# Mutations in a minibinder against a DUF6455 family protein

The target is a DUF6455 family protein from Pleomorphomonadaceae.

Target sequence: MTEAMMDQRTDKPAADSEPRLMRDMIHALAIDGLVTGAERAEAAALCERCGDRGQCQEFLASPTLRGVEHAPDFCLNKDRFDALATEVPSTF

Starting binder sequence: SPERERMAFLRREIRFYFKIAERMLVRASKEDPRARELVKLLERLGERIDSLSLGELEELLDNLLDIMYGGYSYDEMIERMRDVVEYFIRNQ

This is the structural model for those sequences.
């Protein structure tokens, strides 16, 4: 739990090796502490194979993108990330 | 005014990080009554965000980021978060 949150705020060797766009997407969805362990490694591997990085950058560049409910349709991690955002609802 | 714009920004940031924190706490609450109680306290503080002064908003956000991303253990994060949230609920 704590290590995933540290990856969002402070640089760690593991955080520096992760795809930046993945970390930004996780943060945009407000699921920072929910993507950990093997699940996080798998998500990173999918982002390394992603052919839609330009679209991802455009999605993440929105100035109002804070705690959105859904990853974009092109995202290889969409099913998992959307499930996490839905499984653990928030009143904020 | 710059002050009003700053306060609006701080309120949005606090609500965003409350969303992240609440999701983590809701998941932990299945096994930890401290997390369950803290979800309720966080929601109570959330109802008062608009009544906080600029100094209180800056202090709350600073504490929130330190607790969530400062490298604390789970147990210490829980205790520190409860202390901060109760402080801002009680002090007017």
């Amino acid at each position: 739990m704590t290590e995933a949150m540290m990856d969002q705020r402070t640089d760690k060797p593991a955080a520096d090796s992760e795809p930046r766009l993945m970390r930004d997407m996780i943060h945009a969805l407000a699921i920072d502490g929910l993507v950990t362990g093997a699940e996080r490694a798998e998500a990173a591997a999918l982002c390394e194979r992603c052919g839609d990085r330009g679209q991802c950058q455009e999605f993440l560049a929105s100035p109002t993108l804070r705690g959105v409910e859904h990853a974009p349709d092109f995202c290889l991690n969409k099913d998992r990330f959307d499930a996490l955002a839905t499984e653990v609802p928030s009143t904020f | 005014s710059p002050e009003r714009e700053r306060m609006a920004f701080l309120r949005r940031e606090i609500r965003f990080y409350f969303k992240i924190a609440e999701r983590m706490l809701v998941r932990a609450s299945k096994e930890d009554p401290r997390a369950r109680e803290l979800v309720k306290l966080l929601e109570r503080l959330g109802e008062r965000i608009d009544s906080l002064s600029l100094g209180e908003l800056e202090e709350l956000l600073d504490n929130l980021l330190d607790i969530m991303y400062g490298g604390y253990s789970y147990d210490e994060m829980i205790e520190r978060m409860r202390d901060v949230v109760e402080y801002f609920i009680r002090n007017q």

All structures and binding outcomes here are computed predictions, untested by experiment.

Trial 1. In the mutant with valine in place of the binder's Arg23 and alanine in place of its Leu65, predicted binding is greatly diminished. Arg23 hydrogen-bonds to the backbone of target Leu29, Ala30 and Ala85, whereas Leu65 has no lasting contact with the target. The mutant cannot be placed reliably. Losing the long polar side chain is a plausible cause, though the two mutations are not tested separately. The starting design remains the current lead.

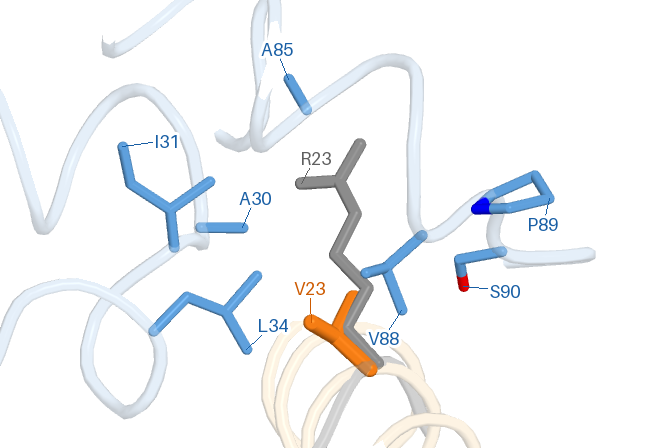
Valine (orange) in place of Arg23 (gray), overlaid on the earlier pose, with target residues including Ala30, Leu34, Ala85 and Val88 in blue. The close-ups each come from a single predicted structure, whose polar contacts are dashed; the text counts only contacts that most of the models share.

Trial 2. Leucine in place of Ile20, in the binder's first helix, sharply weakens predicted binding. Isoleucine rests against target Ala30 and Asp32, but leucine keeps only Asp32. The binder shifts and loses hydrogen bonds to target Ser90 and Phe92. Since the two side chains are isomers, this site seems sensitive to shape.

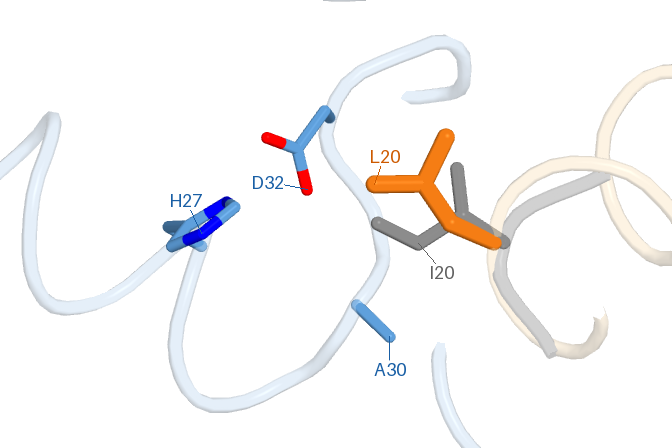
Leucine in place of Ile20, beside target His27, Ala30 and Asp32.

Trial 3. The computed outcome of arginine in place of Met24 is a much less stable complex. This first-helix methionine lies against target Met1, Met5 and Gly33, and the mutant finds no convincing binding mode. A charged guanidinium group is probably ill suited to these largely nonpolar neighbors.

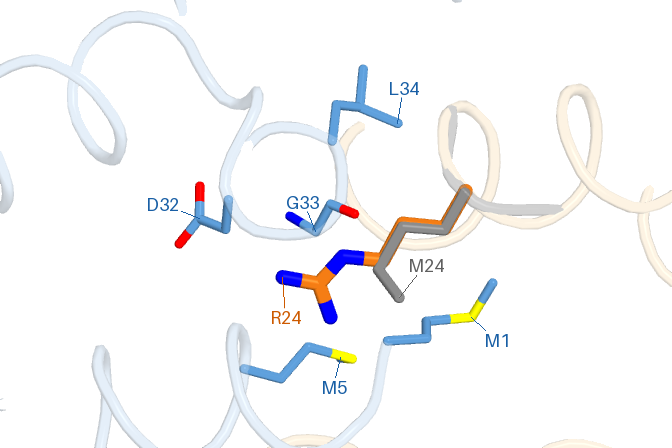
Arginine in place of Met24, overlaid on the earlier pose near target Met1, Met5, Gly33 and Leu34.

Trial 4. With lysine in place of Arg23, predicted binding goes up. Lysine keeps the hydrogen bond to the backbone of target Ala85, gives up those to Leu29 and Ala30, and adds one to Val88 while lying against Ala30. Next door, binder Glu22 leaves target Ser90 and settles against Thr91. A compact amine may fit these backbone carbonyls better than arginine's broad tip. This mutant becomes the current lead.

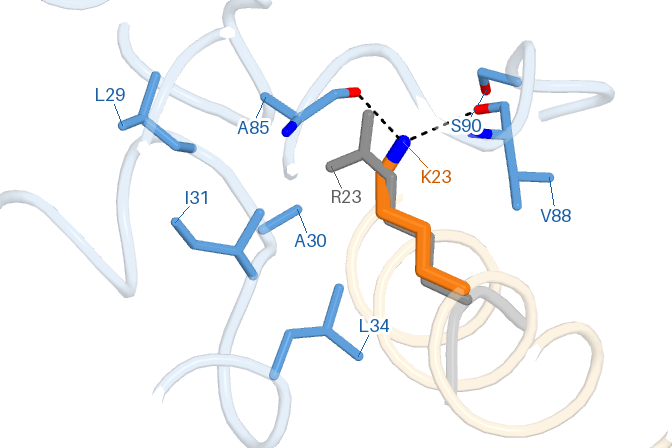
Lysine in place of Arg23, among target Leu29, Ala30, Ala85 and Val88.

Trial 5. In the presence of aspartate in place of Phe16 and tyrosine in place of Val26, modelled binding appears severely diminished. Both sit in the first helix, where Phe16 covers target His27, Ala30, Arg66 and Gly67, and Val26 meets target Val88. No dependable complex emerges. The missing ring at 16, the added bulk at 26, or both could be responsible.

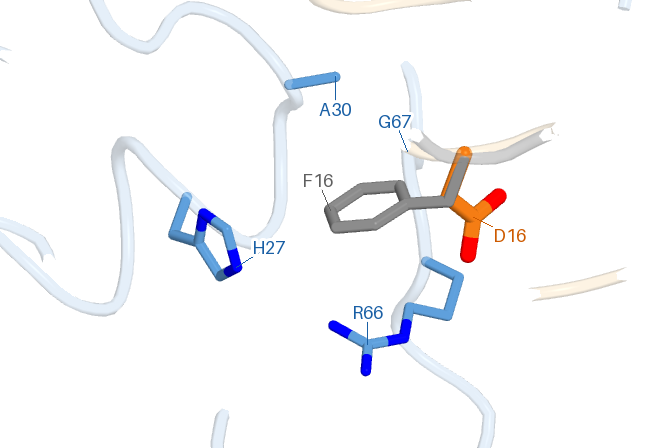
Aspartate in place of Phe16, overlaid on the earlier pose with target His27, Ala30, Arg66 and Gly67.

Trial 6. Valine in place of Met68, in the binder's third helix, weakens predicted binding. Neither the current lead's methionine nor the valine touches the target consistently, yet the binder moves and its Tyr69 loses a hydrogen bond to target Asp32. The effect appears indirect, perhaps reflecting how poorly β-branched residues suit a helix.

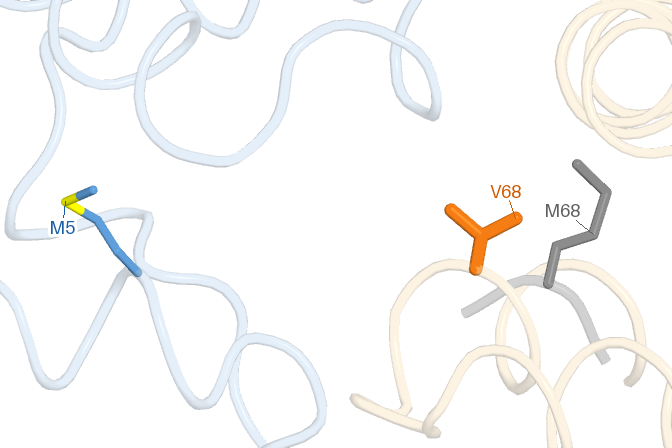
Valine in place of Met68, shown with target Met5.

Trial 7. Methionine in place of Glu22 is predicted to destabilize the complex. From the first helix, glutamate hydrogen-bonds to both the side chain and the backbone of target Thr91. Methionine retains only a nonpolar contact with target Phe92, and binder Lys23 switches a backbone partner from target Val88 to Leu29. The carboxylate probably helps hold the target's C-terminal tail in position.

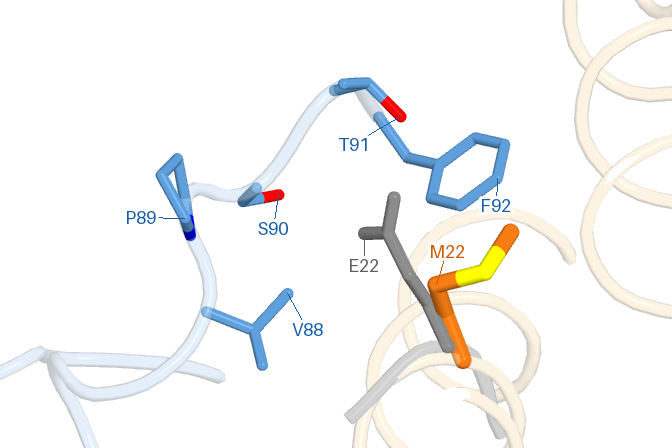
Methionine in place of Glu22, alongside target residues Val88 to Phe92.

Trial 8. With tryptophan in place of Leu42, in the binder's second helix, computed binding goes down steeply. Leucine only grazes target Phe92, while tryptophan makes fuller contact. However, the binder shifts, its Lys23 lets go of target Ala30 and Val88, and its Tyr69 loses the bond to target Asp32. The large ring seems to gain a peripheral contact at the expense of central ones.

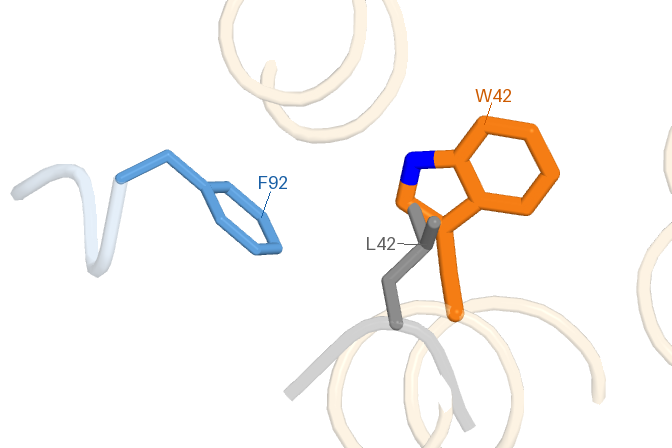
Tryptophan in place of Leu42, next to target Phe92.

Trial 9. When threonine stands in place of Phe16, binding appears diminished in the model. Of the target residues under the phenyl ring, threonine reaches only His27, leaving Ala30, Arg66 and Gly67. The pose changes somewhat, and the salt bridge from binder Glu13 to target Arg66 breaks. A small side chain apparently cannot span this patch.

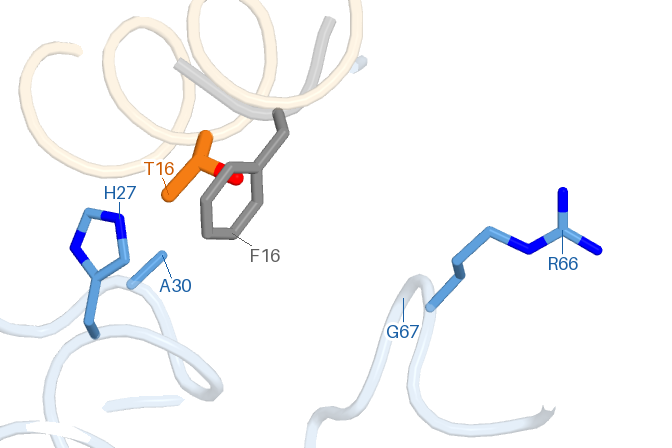
Threonine in place of Phe16, with target His27, Ala30, Arg66 and Gly67.

Trial 10. In the mutant with histidine in place of Tyr69, predicted binding is enhanced. This third-helix position gives up its hydrogen bond to target Asp32, and histidine only brushes target His27 and the loop from Thr10 to Pro13. The binder resettles, forming hydrogen bonds from its Tyr17, Glu31 and Ile67 backbone to target His27, Thr2 and Thr10, respectively. The gain may owe more to this rearrangement than to histidine's own contacts. His69 joins Lys23 in the current lead.

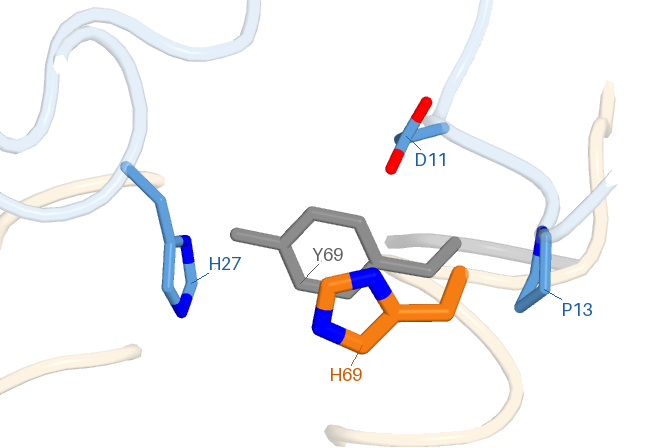
Histidine in place of Tyr69, with the previous binder overlaid on the new pose near target Asp11, Pro13 and His27.

Trial 11. Leucine in place of Met68 weakens computed binding. In the current lead, the backbone at this position hydrogen-bonds to the backbone of target Asp11, and leucine preserves that bond. The only loss is elsewhere, between binder Glu31 and the backbone of target Thr2. The local contacts do not explain the result.

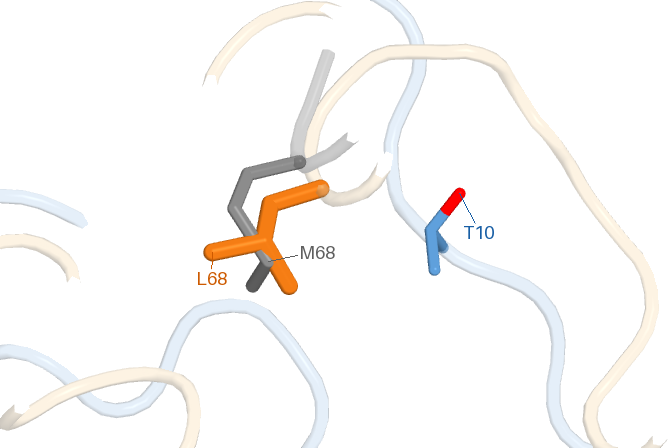
Leucine in place of Met68, near target Thr10.

Trial 12. The predicted outcome of glutamate in place of Lys19 is a strongly destabilized complex. Lysine extends from the first helix to lie against target Ala30, Ser90 and Phe92, and the mutant has no well-defined placement. Although there is no salt bridge to lose, the shorter, negative side chain may fit poorly beside the target's C-terminal carboxylate.

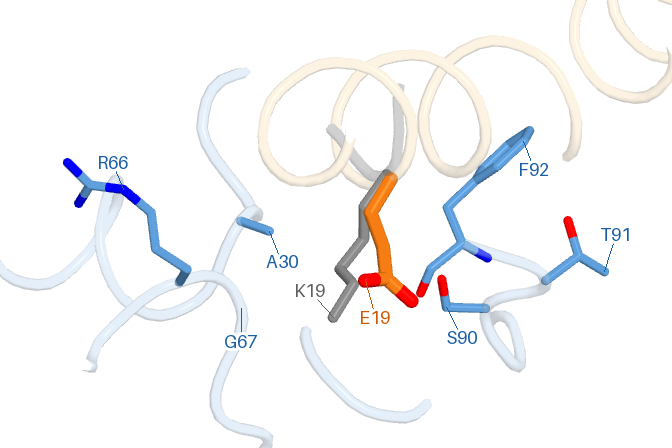
Glutamate in place of Lys19, overlaid on the earlier pose near target Ala30, Arg66, Ser90 and Phe92.

Trial 13. With lysine in place of Arg27 and phenylalanine in place of Met68, expected binding goes down. Binder Arg27 forms a salt bridge with target Glu87 and leans on Met5 and Leu34, of which lysine keeps only Leu34. Phe68 has no persistent contact, and the displaced binder loses backbone hydrogen bonds to target Thr10 and Asp11. Both sites suffer, so neither mutation can be singled out.

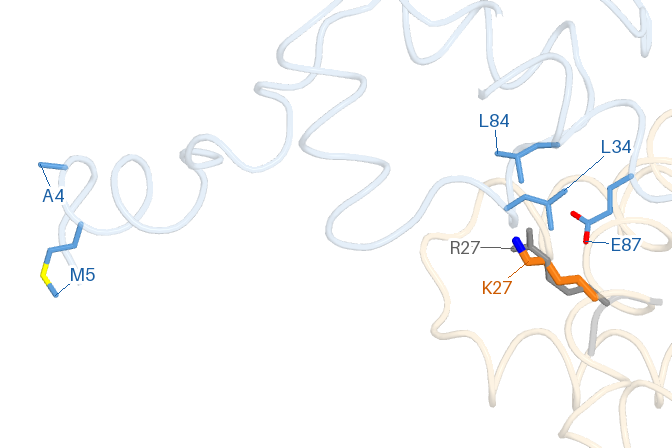
Lysine in place of Arg27, with target Met5, Leu34, Leu84 and Glu87.

Trial 14. In the presence of tryptophan in place of Tyr17 and glutamine in place of Met68, predicted binding appears diminished. Tyr17, in the first helix, touches and hydrogen-bonds to target His27, while tryptophan finds no regular partner. Gln68 loses the backbone bond to target Asp11 and merely skims Thr2 and Ala4 as the binder shifts. Either mutation could account for the decline.

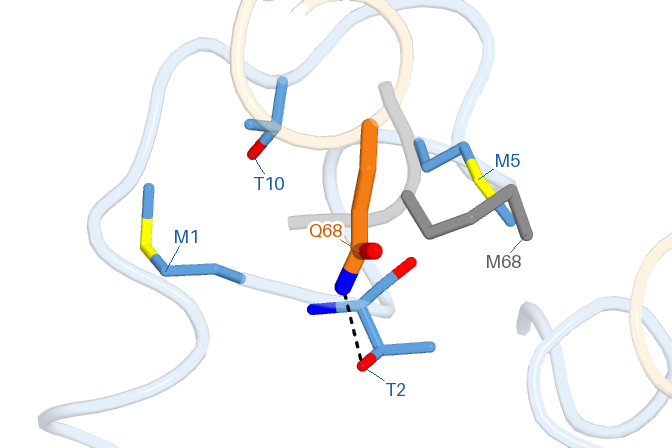
Glutamine in place of Met68, with target Met1, Thr2, Met5 and Thr10.

Trial 15. The mutant with histidine in place of Phe16 and arginine in place of Met68 shows enhanced binding in the prediction. His16 keeps a ring against target His27, Ala30 and Arg66, trades Gly67 for Ala28, and adds a hydrogen bond to the His27 backbone. Arg68 retains the backbone bond to target Asp11, forms salt bridges with Asp11 and Asp32, and touches His27. Both look chemically well matched, but their contributions are not separated here. Both are carried into the current lead.

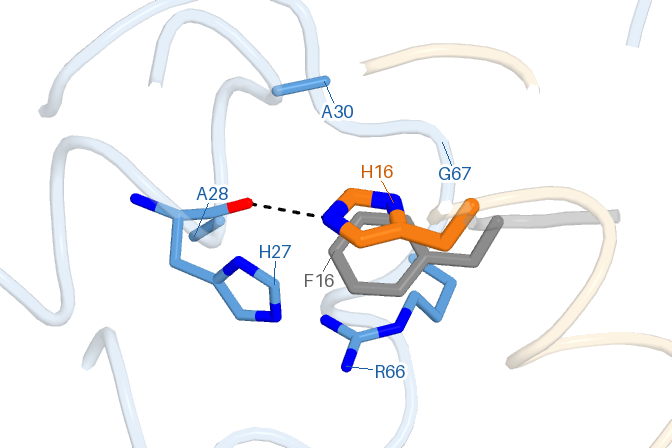
Histidine in place of Phe16, among target His27, Ala28, Ala30, Arg66 and Gly67.

Trial 16. Asparagine in place of His16 greatly weakens modelled binding. The binder adopts a different pose, in which asparagine has left target His27, Ala28 and Ala30 and makes only faint contact with Thr64, Leu65 and Arg66. An amide can also form hydrogen bonds, so this result, like the one for threonine, suggests that the position needs a flat ring.

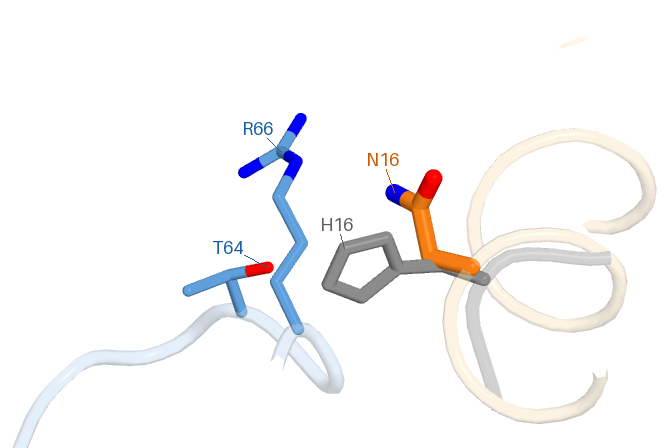
Asparagine in place of His16, with the previous binder overlaid on the new pose near target Thr64 and Arg66.

Trial 17. Histidine in place of Arg68 leaves the predicted stability of the complex about the same. The backbone bond to target Asp11 survives, but the salt bridges to Asp11 and Asp32 and the contact with His27 disappear. Binder His69 also parts from target Pro13. The salt bridges therefore seem dispensable, however attractive they look. The current lead keeps Arg68.

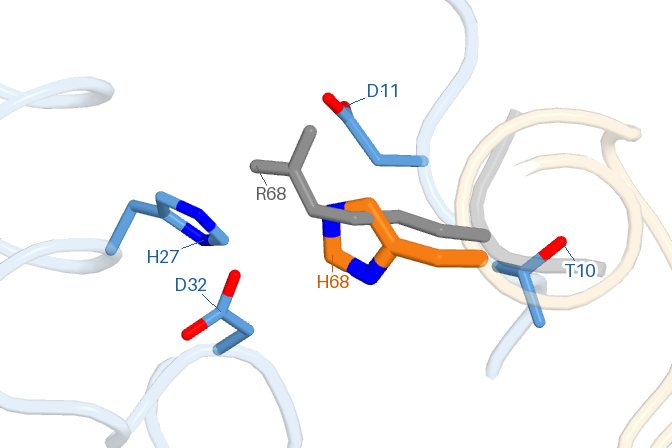
Histidine in place of Arg68, near target Thr10, Asp11, His27 and Asp32.

Trial 18. With glutamine in place of Glu31, predicted binding falls sharply. This glutamate, at the end of the binder's first helix, simply rests against target Thr2, yet the mutant cannot be positioned with any certainty. The negative charge may matter near the target's N-terminus, but that modest contact does not explain so large a drop.

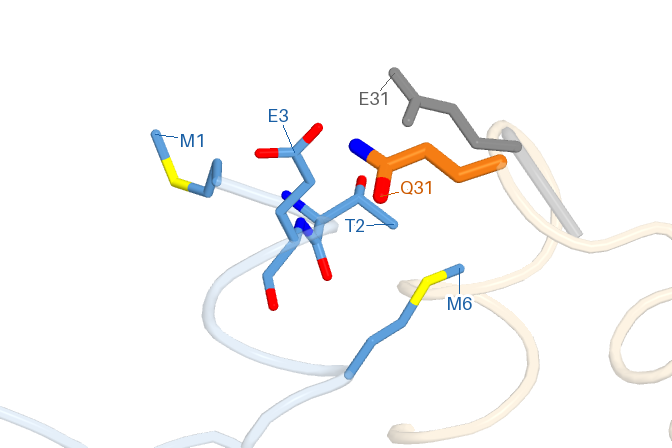
Glutamine in place of Glu31, overlaid on the earlier pose with target Met1, Thr2, Glu3 and Met6.

The best design overall is the one from trial 15, with histidine in place of Phe16, lysine in place of Arg23, arginine in place of Met68 and histidine in place of Tyr69. It is predicted to bind far better than the starting design, and its interface is modelled with confidence.

Final binder sequence: SPERERMAFLRREIRHYFKIAEKMLVRASKEDPRARELVKLLERLGERIDSLSLGELEELLDNLLDIRHGGYSYDEMIERMRDVVEYFIRNQ

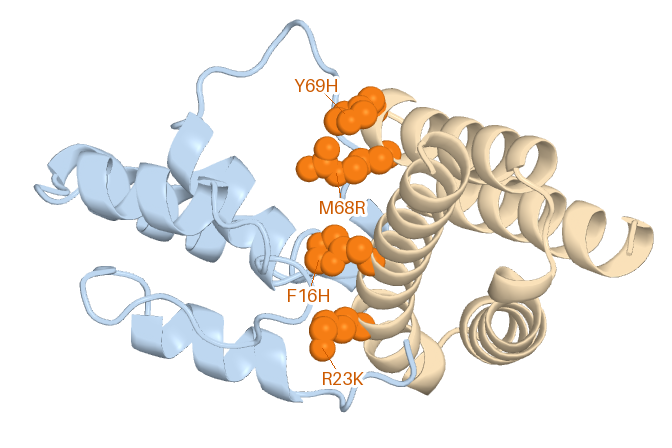
The whole final complex, with the target in pale blue, the binder in pale orange and the side chains that differ from the start as orange spheres.

The predictions favor a binder whose first helix carries most of the side-chain recognition. They prefer a ring, histidine or phenylalanine, at position 16 against target His27 and Ala30, and lysine at 23 to reach the backbone of target Ala85 and Val88. Binder Lys19 and Glu22 suit the target's C-terminal tail, while binder Ile20 and Met24 supply nonpolar packing. Binder Glu31 is worth keeping, for unclear reasons. So are Tyr17 and Arg27, although the evidence for them comes only from paired mutations.

The end of the binder's third helix and the loop after it hold the target's Arg9 to Asp11 stretch, largely through backbone hydrogen bonds. Here the predictions favor histidine over tyrosine at 69 and accept either arginine or histidine at 68, where valine and leucine both fall short of methionine. Elsewhere on the binder, they argue against small side chains at 16, a charge reversal at 19, leucine at 20, a nonpolar residue at 22, arginine at 24 and the bulk of tryptophan at 42.